# Designing an antibody against phosphoribosyl-AMP cyclohydrolase

The target is phosphoribosyl-AMP cyclohydrolase from Methanococcoides burtonii.

Target sequence: MIDLDTLKFDGNGLIGAIAQDNRTGEVLMFAFMNREALEKTIETGIAHYWSRSRQKLWKKGESSGHMQKVHELLIDCDMDAIILKISQEGGACHTGYRSCFYRNIEGDVVGEKVFDPADVY

Starting antibody Fv, with heavy (HC) and light (LC) chains each numbered sequentially: VH: EVQLVESGGGLVQPGGSLRLSCAASGFKLKYFKMNWVRQAPGKGLEWVGQIRIKASGYTTHYAESVKGRFTISRDDSKNSLYLQMNSLKTEDTAVYYCARLMRIAAKEDLWGQGTTVTVSS VL: DIVMTQTPLSLSVTPGQPASISCKSSQSLLDPFGIIELNWVLQKPGQSPQRLIYELSNRDSGVPDRFSGSGSGTDFTLKISRVEAEDVGVYYCMQNYDPYTFGQGTKLEIK

Backbone model:
Amino acid sequence: MIDLDTLKFDGNGLIGAIAQDNRTGEVLMFAFMNREALEKTIETGIAHYWSRSRQKLWKKGESSGHMQKVHELLIDCDMDAIILKISQEGGACHTGYRSCFYRNIEGDVVGEKVFDPADVY
Amino acid sequence: EVQLVESGGGLVQPGGSLRLSCAASGFKLKYFKMNWVRQAPGKGLEWVGQIRIKASGYTTHYAESVKGRFTISRDDSKNSLYLQMNSLKTEDTAVYYCARLMRIAAKEDLWGQGTTVTVSS
Amino acid sequence: DIVMTQTPLSLSVTPGQPASISCKSSQSLLDPFGIIELNWVLQKPGQSPQRLIYELSNRDSGVPDRFSGSGSGTDFTLKISRVEAEDVGVYYCMQNYDPYTFGQGTKLEIK
Repeated sequence: MIDLDTLKFDGNGLIGAIAQDNRTGEVLMFAFMNREALEKTIETGIAHYWSRSRQKLWKKGESSGHMQKVHELLIDCDMDAIILKISQEGGACHTGYRSCFYRNIEGDVVGEKVFDPADVY
Repeated sequence: EVQLVESGGGLVQPGGSLRLSCAASGFKLKYFKMNWVRQAPGKGLEWVGQIRIKASGYTTHYAESVKGRFTISRDDSKNSLYLQMNSLKTEDTAVYYCARLMRIAAKEDLWGQGTTVTVSS
Repeated sequence: DIVMTQTPLSLSVTPGQPASISCKSSQSLLDPFGIIELNWVLQKPGQSPQRLIYELSNRDSGVPDRFSGSGSGTDFTLKISRVEAEDVGVYYCMQNYDPYTFGQGTKLEIK
């Protein structure tokens, strides 16, 4: 395993992370990790992220039950981004979609809605 | 080369104490929860306990057979794991392995070669 | 504790013949993610244990494709399609659902 000290966290101590469906290859979300989030993700095998808006660690799906089990971590060639290959039940997006990338640049909804946020949040 | 090497085994009388060490090389121990597993002569594998990482508070968990007598600790600056064994019994006679048992399942588990503890009068 | 029960406890197999090892858990190993937390570990004579199969059916790197794992939430099978001399050792099923438990082991011998 590479030394995590070689990763290029940005000026706020964050690294970008893509969650990708391990079975289908679908890109599900983009979020940020600080060092603590990354370390807890490695230890537990459960995705942890850093919320920039709330300035705190969050364990993905702790409230919703839509946790992400991590199968693999990939690091880009510049050492400044991570892919998490994950399994999850339900949707990655709090808006009810399987993927947070549910709209195209024209504004059309192209993603699959898999739950009603009012039933979960 | 990625490896774990146990040391500190030997002959001890019932009621005695012994401290085992596990040296990690080729990777940083600080990123992983670590386990001790033992194997009595002619018997199967038995999980002894684990210690979590700093971000998880260095918390420990033990099998009932050793709880209260054994203490797992780590020194991440020395890349080392320890097992303090007190009030030893003849049934503690075993080969003791340290192990990095991965929760990110695509990553390999790593076992040491083991160190032998013999508890007899 | 989750109890893991293996059968048989001993196998003697002619080289080239298939072998099958069964393991039963005292409760389901199916986690909330739809993944079965069942592994197979081999300990060759005089060696440390090494994992062969993880999450029911995935082979670790370097494990020959003659090894396969299958099963359901409580009943699991390791199959070796053609046993070779290097396969000698003790095979354990192991759950890592909560926290870790091993089966009793199945000793595989040639002949």

Every structure and binding effect described here is predicted by computation, not measured.

## The heavy chain and the helix around target E43

What happens when HC K33P, A55L and A105G are combined? In CDR-H1, K33 rests against target E43. In CDR-H2, A55 contacts target K40 and hydrogen-bonds to it through the backbone, while A105 in CDR-H3 grazes target H71.

The variant ranks about level with the start, which remains the current lead. HC L55 reaches target E36 but loses the backbone bond, and HC S56 bonds to K40 instead. HC R52 loses its salt bridge to E43. Gains and losses may cancel.

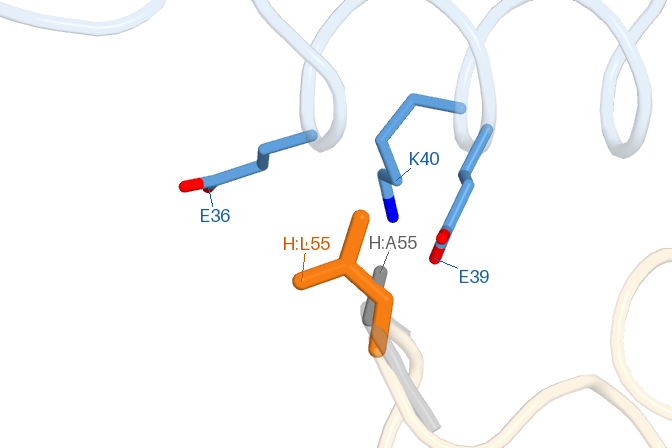
HC A55L beside target E36, E39 and K40, with the old side chain gray, the new one orange and target residues blue. The close-ups each come from a single predicted structure, whose polar contacts are dashed; only those that persist from model to model count as bonds in the text.

How about HC R52K, I53Y and R103Y? In CDR-H2, R52 pairs with target E43, and I53 lies against E39 and E43, with a backbone bond to the latter. In CDR-H3, R103 leans on target T44, near the like charge of K69.

This is predicted to impair binding severely, and the start is kept. The antibody cannot be placed reliably, so contacts cannot tell us which substitution is responsible.

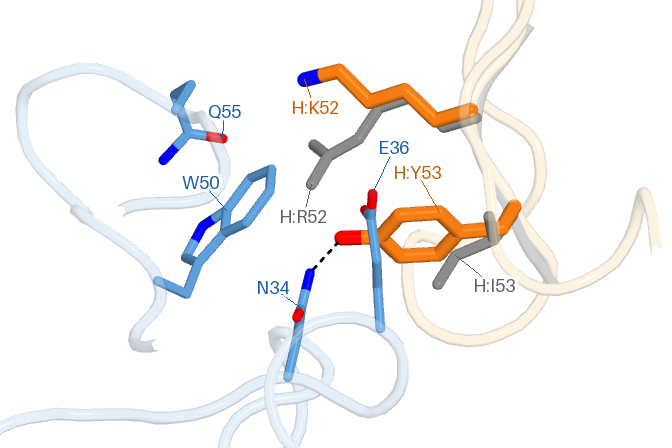
HC I53Y and R52K, with the old binder overlaid on the new pose and target N34, E36, W50 and Q55 drawn.

## CDR-L1, CDR-H3 and the strand around target K69

What do LC P32R, I35T and E37N do in CDR-L1? P32 only brushes target E89, I35 sits against target K69, and E37 forms a salt bridge with that lysine.

The variant ranks slightly higher and becomes the current lead. LC R32 meets target M67 and LC T35 hydrogen-bonds to K69, which may just outweigh the salt bridge lost at position 37.

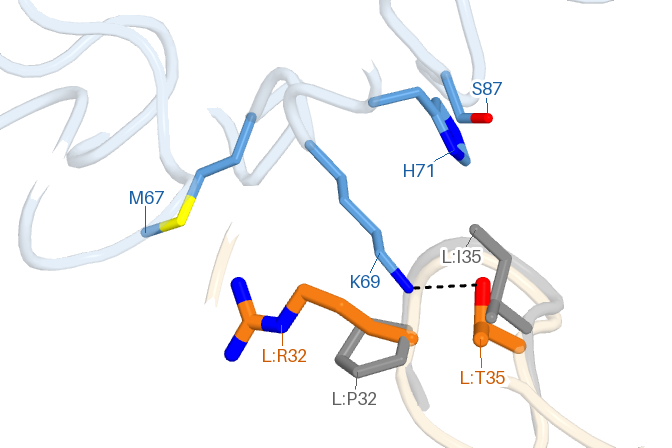
LC I35T and P32R with target M67, K69, H71 and S87.

Does it matter if HC R103P and A105G arrive with LC P99G? HC R103 touches target T44, while HC A105 and LC P99, in CDR-L3, have no consistent partner.

Predicted binding hardly changes, and none is kept. HC P103 still touches T44, and HC A106 gains a backbone-to-backbone hydrogen bond with target H71. However, LC T35 and E55 lose their polar links to target K69, possibly offsetting the gain.

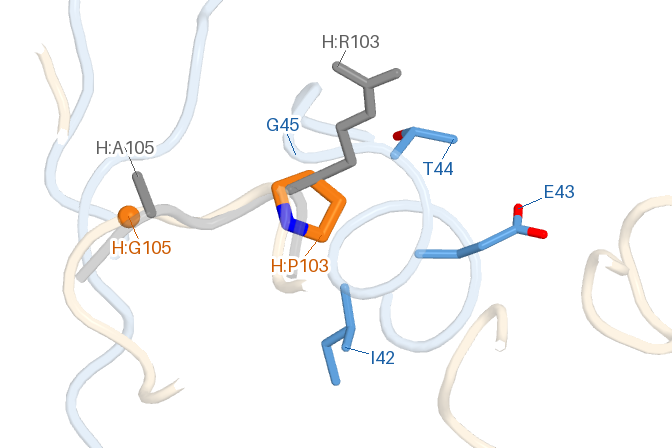
HC R103P and A105G near target I42, E43, T44 and G45.

What follows from HC K33Q and R103H with LC F33V? The heavy-chain residues touch target E43 and T44 respectively, and LC F33 nestles among target I46, M67, Q68 and K69.

The variant ranks far lower and is dropped. Valine may be too small to cover the phenylalanine's patch, but with three substitutions and no trustworthy structure, that is only a guess.

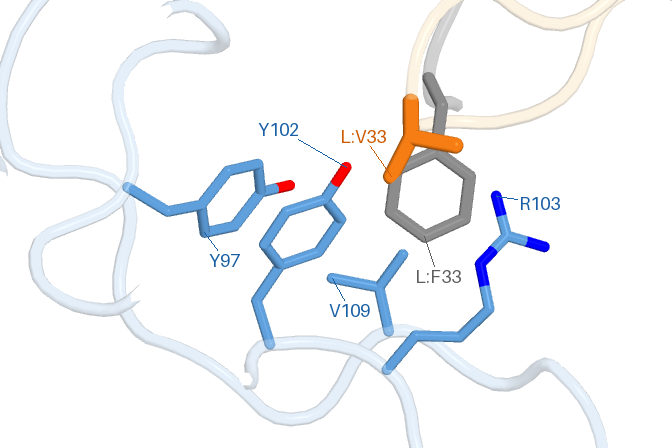
LC F33V, with the old binder overlaid on the new pose and target Y97, Y102, R103 and V109 drawn.

And if HC R103P comes with HC K30R and K107I? R103 lies against target T44. K30 in CDR-H1 scarcely reaches target D5, and K107 in CDR-H3 skims target L73.

This combination is predicted to improve binding and becomes the current lead. HC R30 forms a salt bridge with D5, and HC I107 makes a hydrophobic contact with target M1. The HC A106 backbone bond and the losses at target K69 recur from the earlier proline variant, so the new contacts at 30 and 107 plausibly make the difference, though neither is tested alone.

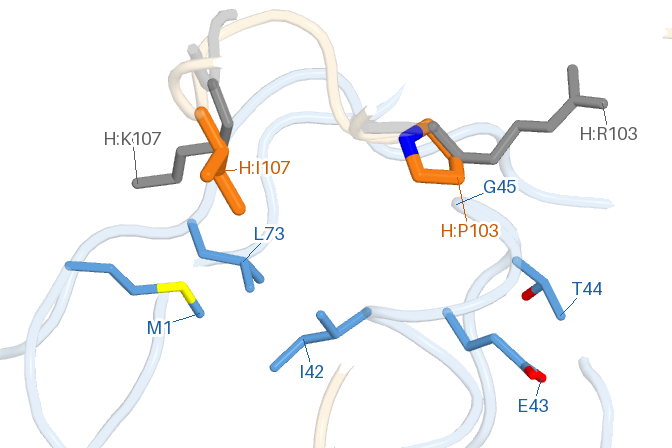
HC R103P and K107I with target M1, T44, G45 and L73.

## Where the loops meet target E39, E43 and K69

How does the antibody respond to HC K33R and S56E plus LC T35Q? HC K33 touches target E43, HC S56 hydrogen-bonds to it, and LC T35 rests on target K69.

Predicted binding is sharply impaired, so the current lead stays. HC E56 puts a negative charge beside E43, and HC R52 loses its hold on that glutamate. Repulsion is a likely cause, since losing the R52 salt bridge was tolerated earlier. New bonds from HC R33 to the E43 backbone and from LC Q35 to target S87 apparently cannot compensate.

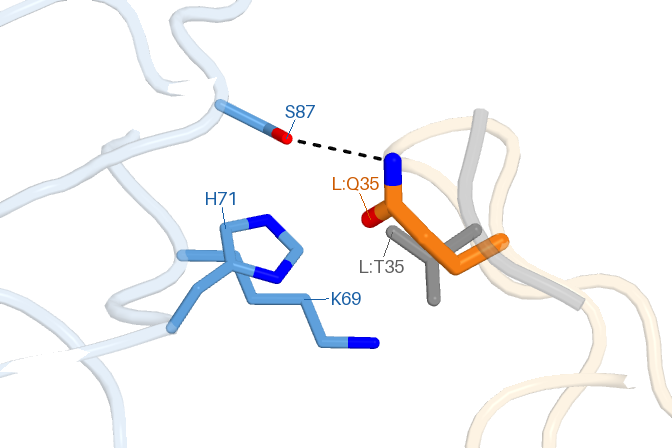
LC T35Q beside target K69, H71 and S87.

Where do HC Y31D, K33P and A106S leave the design? Y31 in CDR-H1 contacts target L4 and E39 and hydrogen-bonds to D5. K33 touches target E43, while A106 holds the target H71 backbone and lies against E72.

They leave its rank essentially unchanged and are not adopted. HC D31 gains a salt bridge to target R35 but sits near acidic D3 and E39, perhaps an even trade. HC S106 preserves the backbone bond, and HC P33 still touches E43, although HC R52 loses its salt bridge.

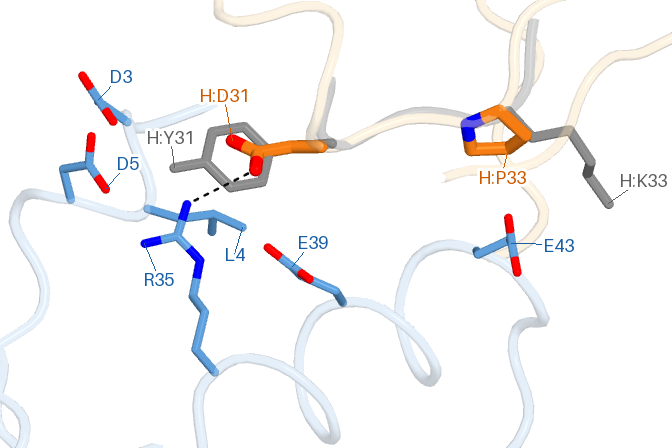
HC Y31D and K33P with target D3, L4, D5, R35, E39 and E43.

What about HC I53H with LC R32I and F33L? HC I53 sits on target E39 and E43, and LC R32 on target M67. LC F33 spans target I46, M67, Q68, K69 and S87.

This variant ranks much lower and is set aside. HC H53 adds hydrogen bonds to the helix, but LC L33 retains only M67 and K69, LC I32 nearly lets go, and LC D31 loses its salt bridge to K69. Both variants that replace LC F33 fare badly, suggesting that the ring matters, though neither isolates it.

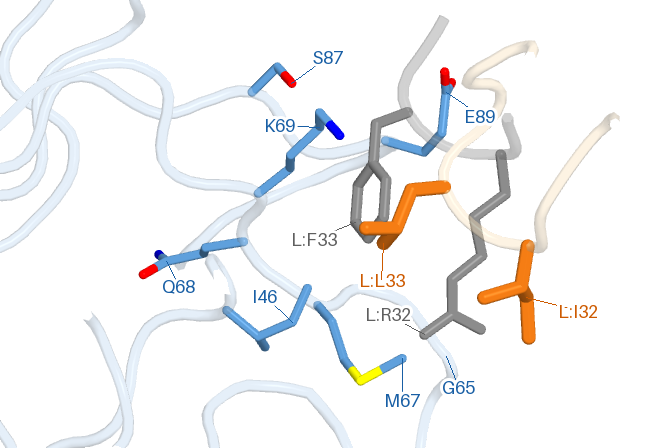
LC F33L and R32I among target I46, M67, Q68, K69 and S87.

What does LC N37Q do alone? In the current lead, this asparagine hydrogen-bonds to target K69.

The ranking barely moves, and asparagine stays. The longer glutamine all but loses K69, while LC T35 and E55 form polar links to it. Neighbors seem able to cover for one another around this lysine.

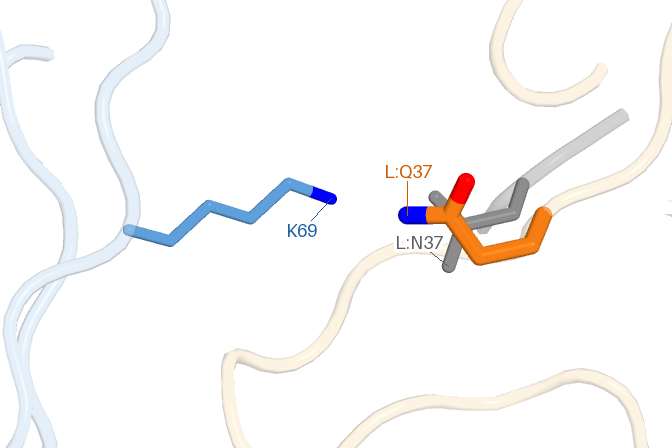
LC N37Q next to target K69.

## CDR-H3 beside target H71

What is the effect of HC A105G by itself? The alanine makes only glancing contact with target H71.

The substitution is predicted to improve binding and joins the current lead. Glycine touches H71 just as lightly, so the contacts offer no explanation. It may ease the loop's backbone into a favorable shape. Two earlier variants containing it ranked level, so the benefit may depend on context or have been masked by other substitutions.

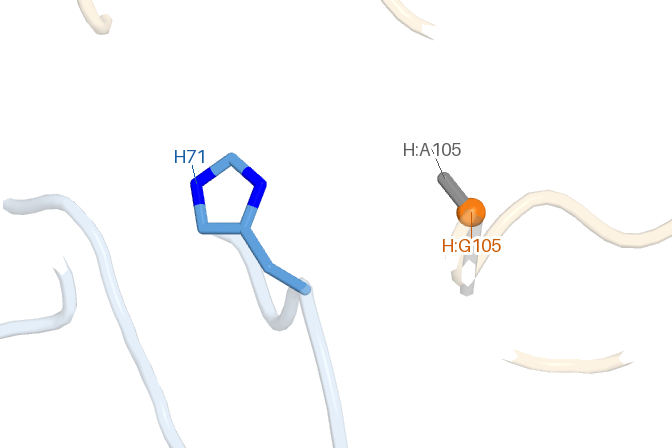
HC A105G next to target H71.

## CDR-H1 and the surrounding loops

How do HC Y31D, K33L and I107L compare? Y31 now hydrogen-bonds to target D5 and R35 while contacting L4 and E39. K33 meets target E43, and I107 meets target M1.

The variant ranks slightly lower and is not kept. Both leucines preserve their predecessors' contacts, and HC D31 again pairs with R35 amid acidic neighbors. Across the interface, LC R32 loses links to target G65 and E89, and LC F33 loses Q68. The small cost cannot be assigned to one substitution.

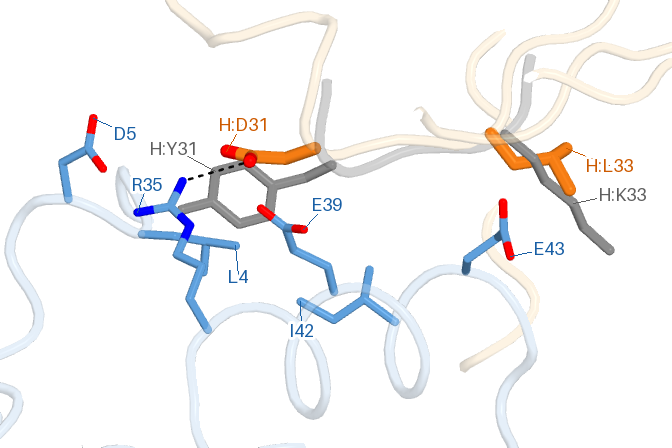
HC Y31D and K33L with target L4, D5, R35, E39, I42 and E43.

What if HC Y31D is instead paired with LC N37D and N96D? HC Y31 engages target L4, D5, R35 and E39, and LC N37 bonds to target K69. LC N96 in CDR-L3 makes no lasting contact.

No clear change in binding is predicted, so the current lead stands. HC D31 forms a salt bridge with R35 and LC D37 with K69, while LC D96 stays unengaged. Repulsion around HC D31 and reduced packing by LC F33 may absorb any benefit.

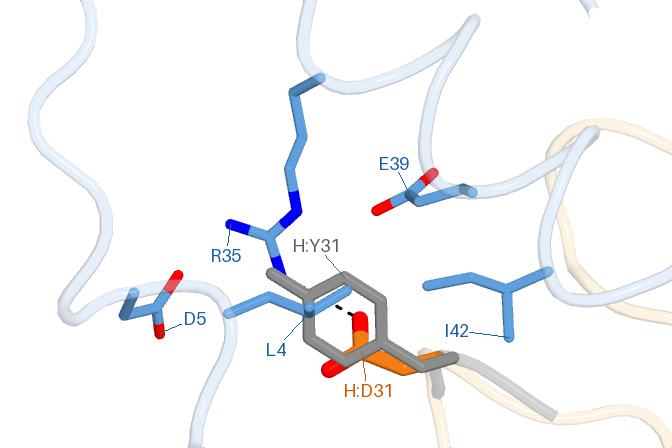
HC Y31D among target L4, D5, R35, E39 and I42.

How does LC N37D fare alongside HC K33P and A55L? LC N37 bonds to target K69, HC K33 touches target E43, and HC A55 has its backbone bond to target K40.

The result is roughly a tie, and the current lead is retained. LC D37 pairs with K69, HC P33 keeps E43, and HC L55 spreads across target E36, E39 and K40 while losing the backbone bond. Here, too, the contacts seem to be traded evenly.

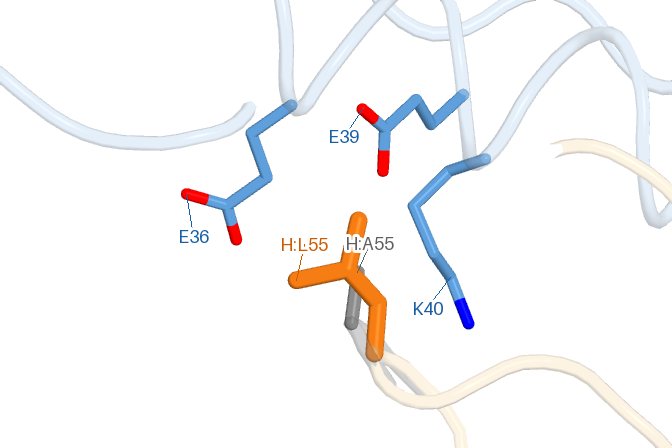
HC A55L against target E36, E39 and K40.

## The whole interface

The best design carries HC K30R, R103P, A105G and K107I with LC P32R, I35T and E37N. It ranks far higher than the start, and its interface is modelled with confidence.

Final sequence: VH: EVQLVESGGGLVQPGGSLRLSCAASGFKLRYFKMNWVRQAPGKGLEWVGQIRIKASGYTTHYAESVKGRFTISRDDSKNSLYLQMNSLKTEDTAVYYCARLMPIGAIEDLWGQGTTVTVSS VL: DIVMTQTPLSLSVTPGQPASISCKSSQSLLDRFGTINLNWVLQKPGQSPQRLIYELSNRDSGVPDRFSGSGSGTDFTLKISRVEAEDVGVYYCMQNYDPYTFGQGTKLEIK

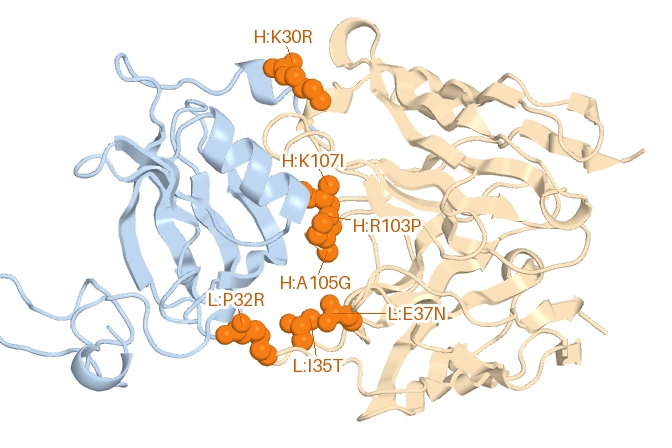
The final complex, with the target pale blue, the antibody pale orange and side chains that differ from the start as orange spheres.

Near the target's N-terminus, the predictions favor basic residues at HC 28 and 30 facing D3 and D5, and hydrophobic ones at HC 32 and 107 against M1. Around target E43, they favor keeping HC R52, I53 and a small hydrogen-bonding residue at HC 56. Along the strand from target V70 to L73, HC I104 supplies hydrophobic packing and HC 106 a backbone bond, with proline at HC 103 and glycine at HC 105 in the preferred loop.

On the light chain, the predictions favor an aromatic ring at LC 33 over target I46 and M67, with acidic LC D31 and polar neighbors around target K69. They disfavor combinations that shrink LC F33, put an acid beside target E43, or replace HC I53 with a ring. Variants offering an extra salt bridge from HC 31 or LC 37, or more bulk at HC 55, bring no predicted gain.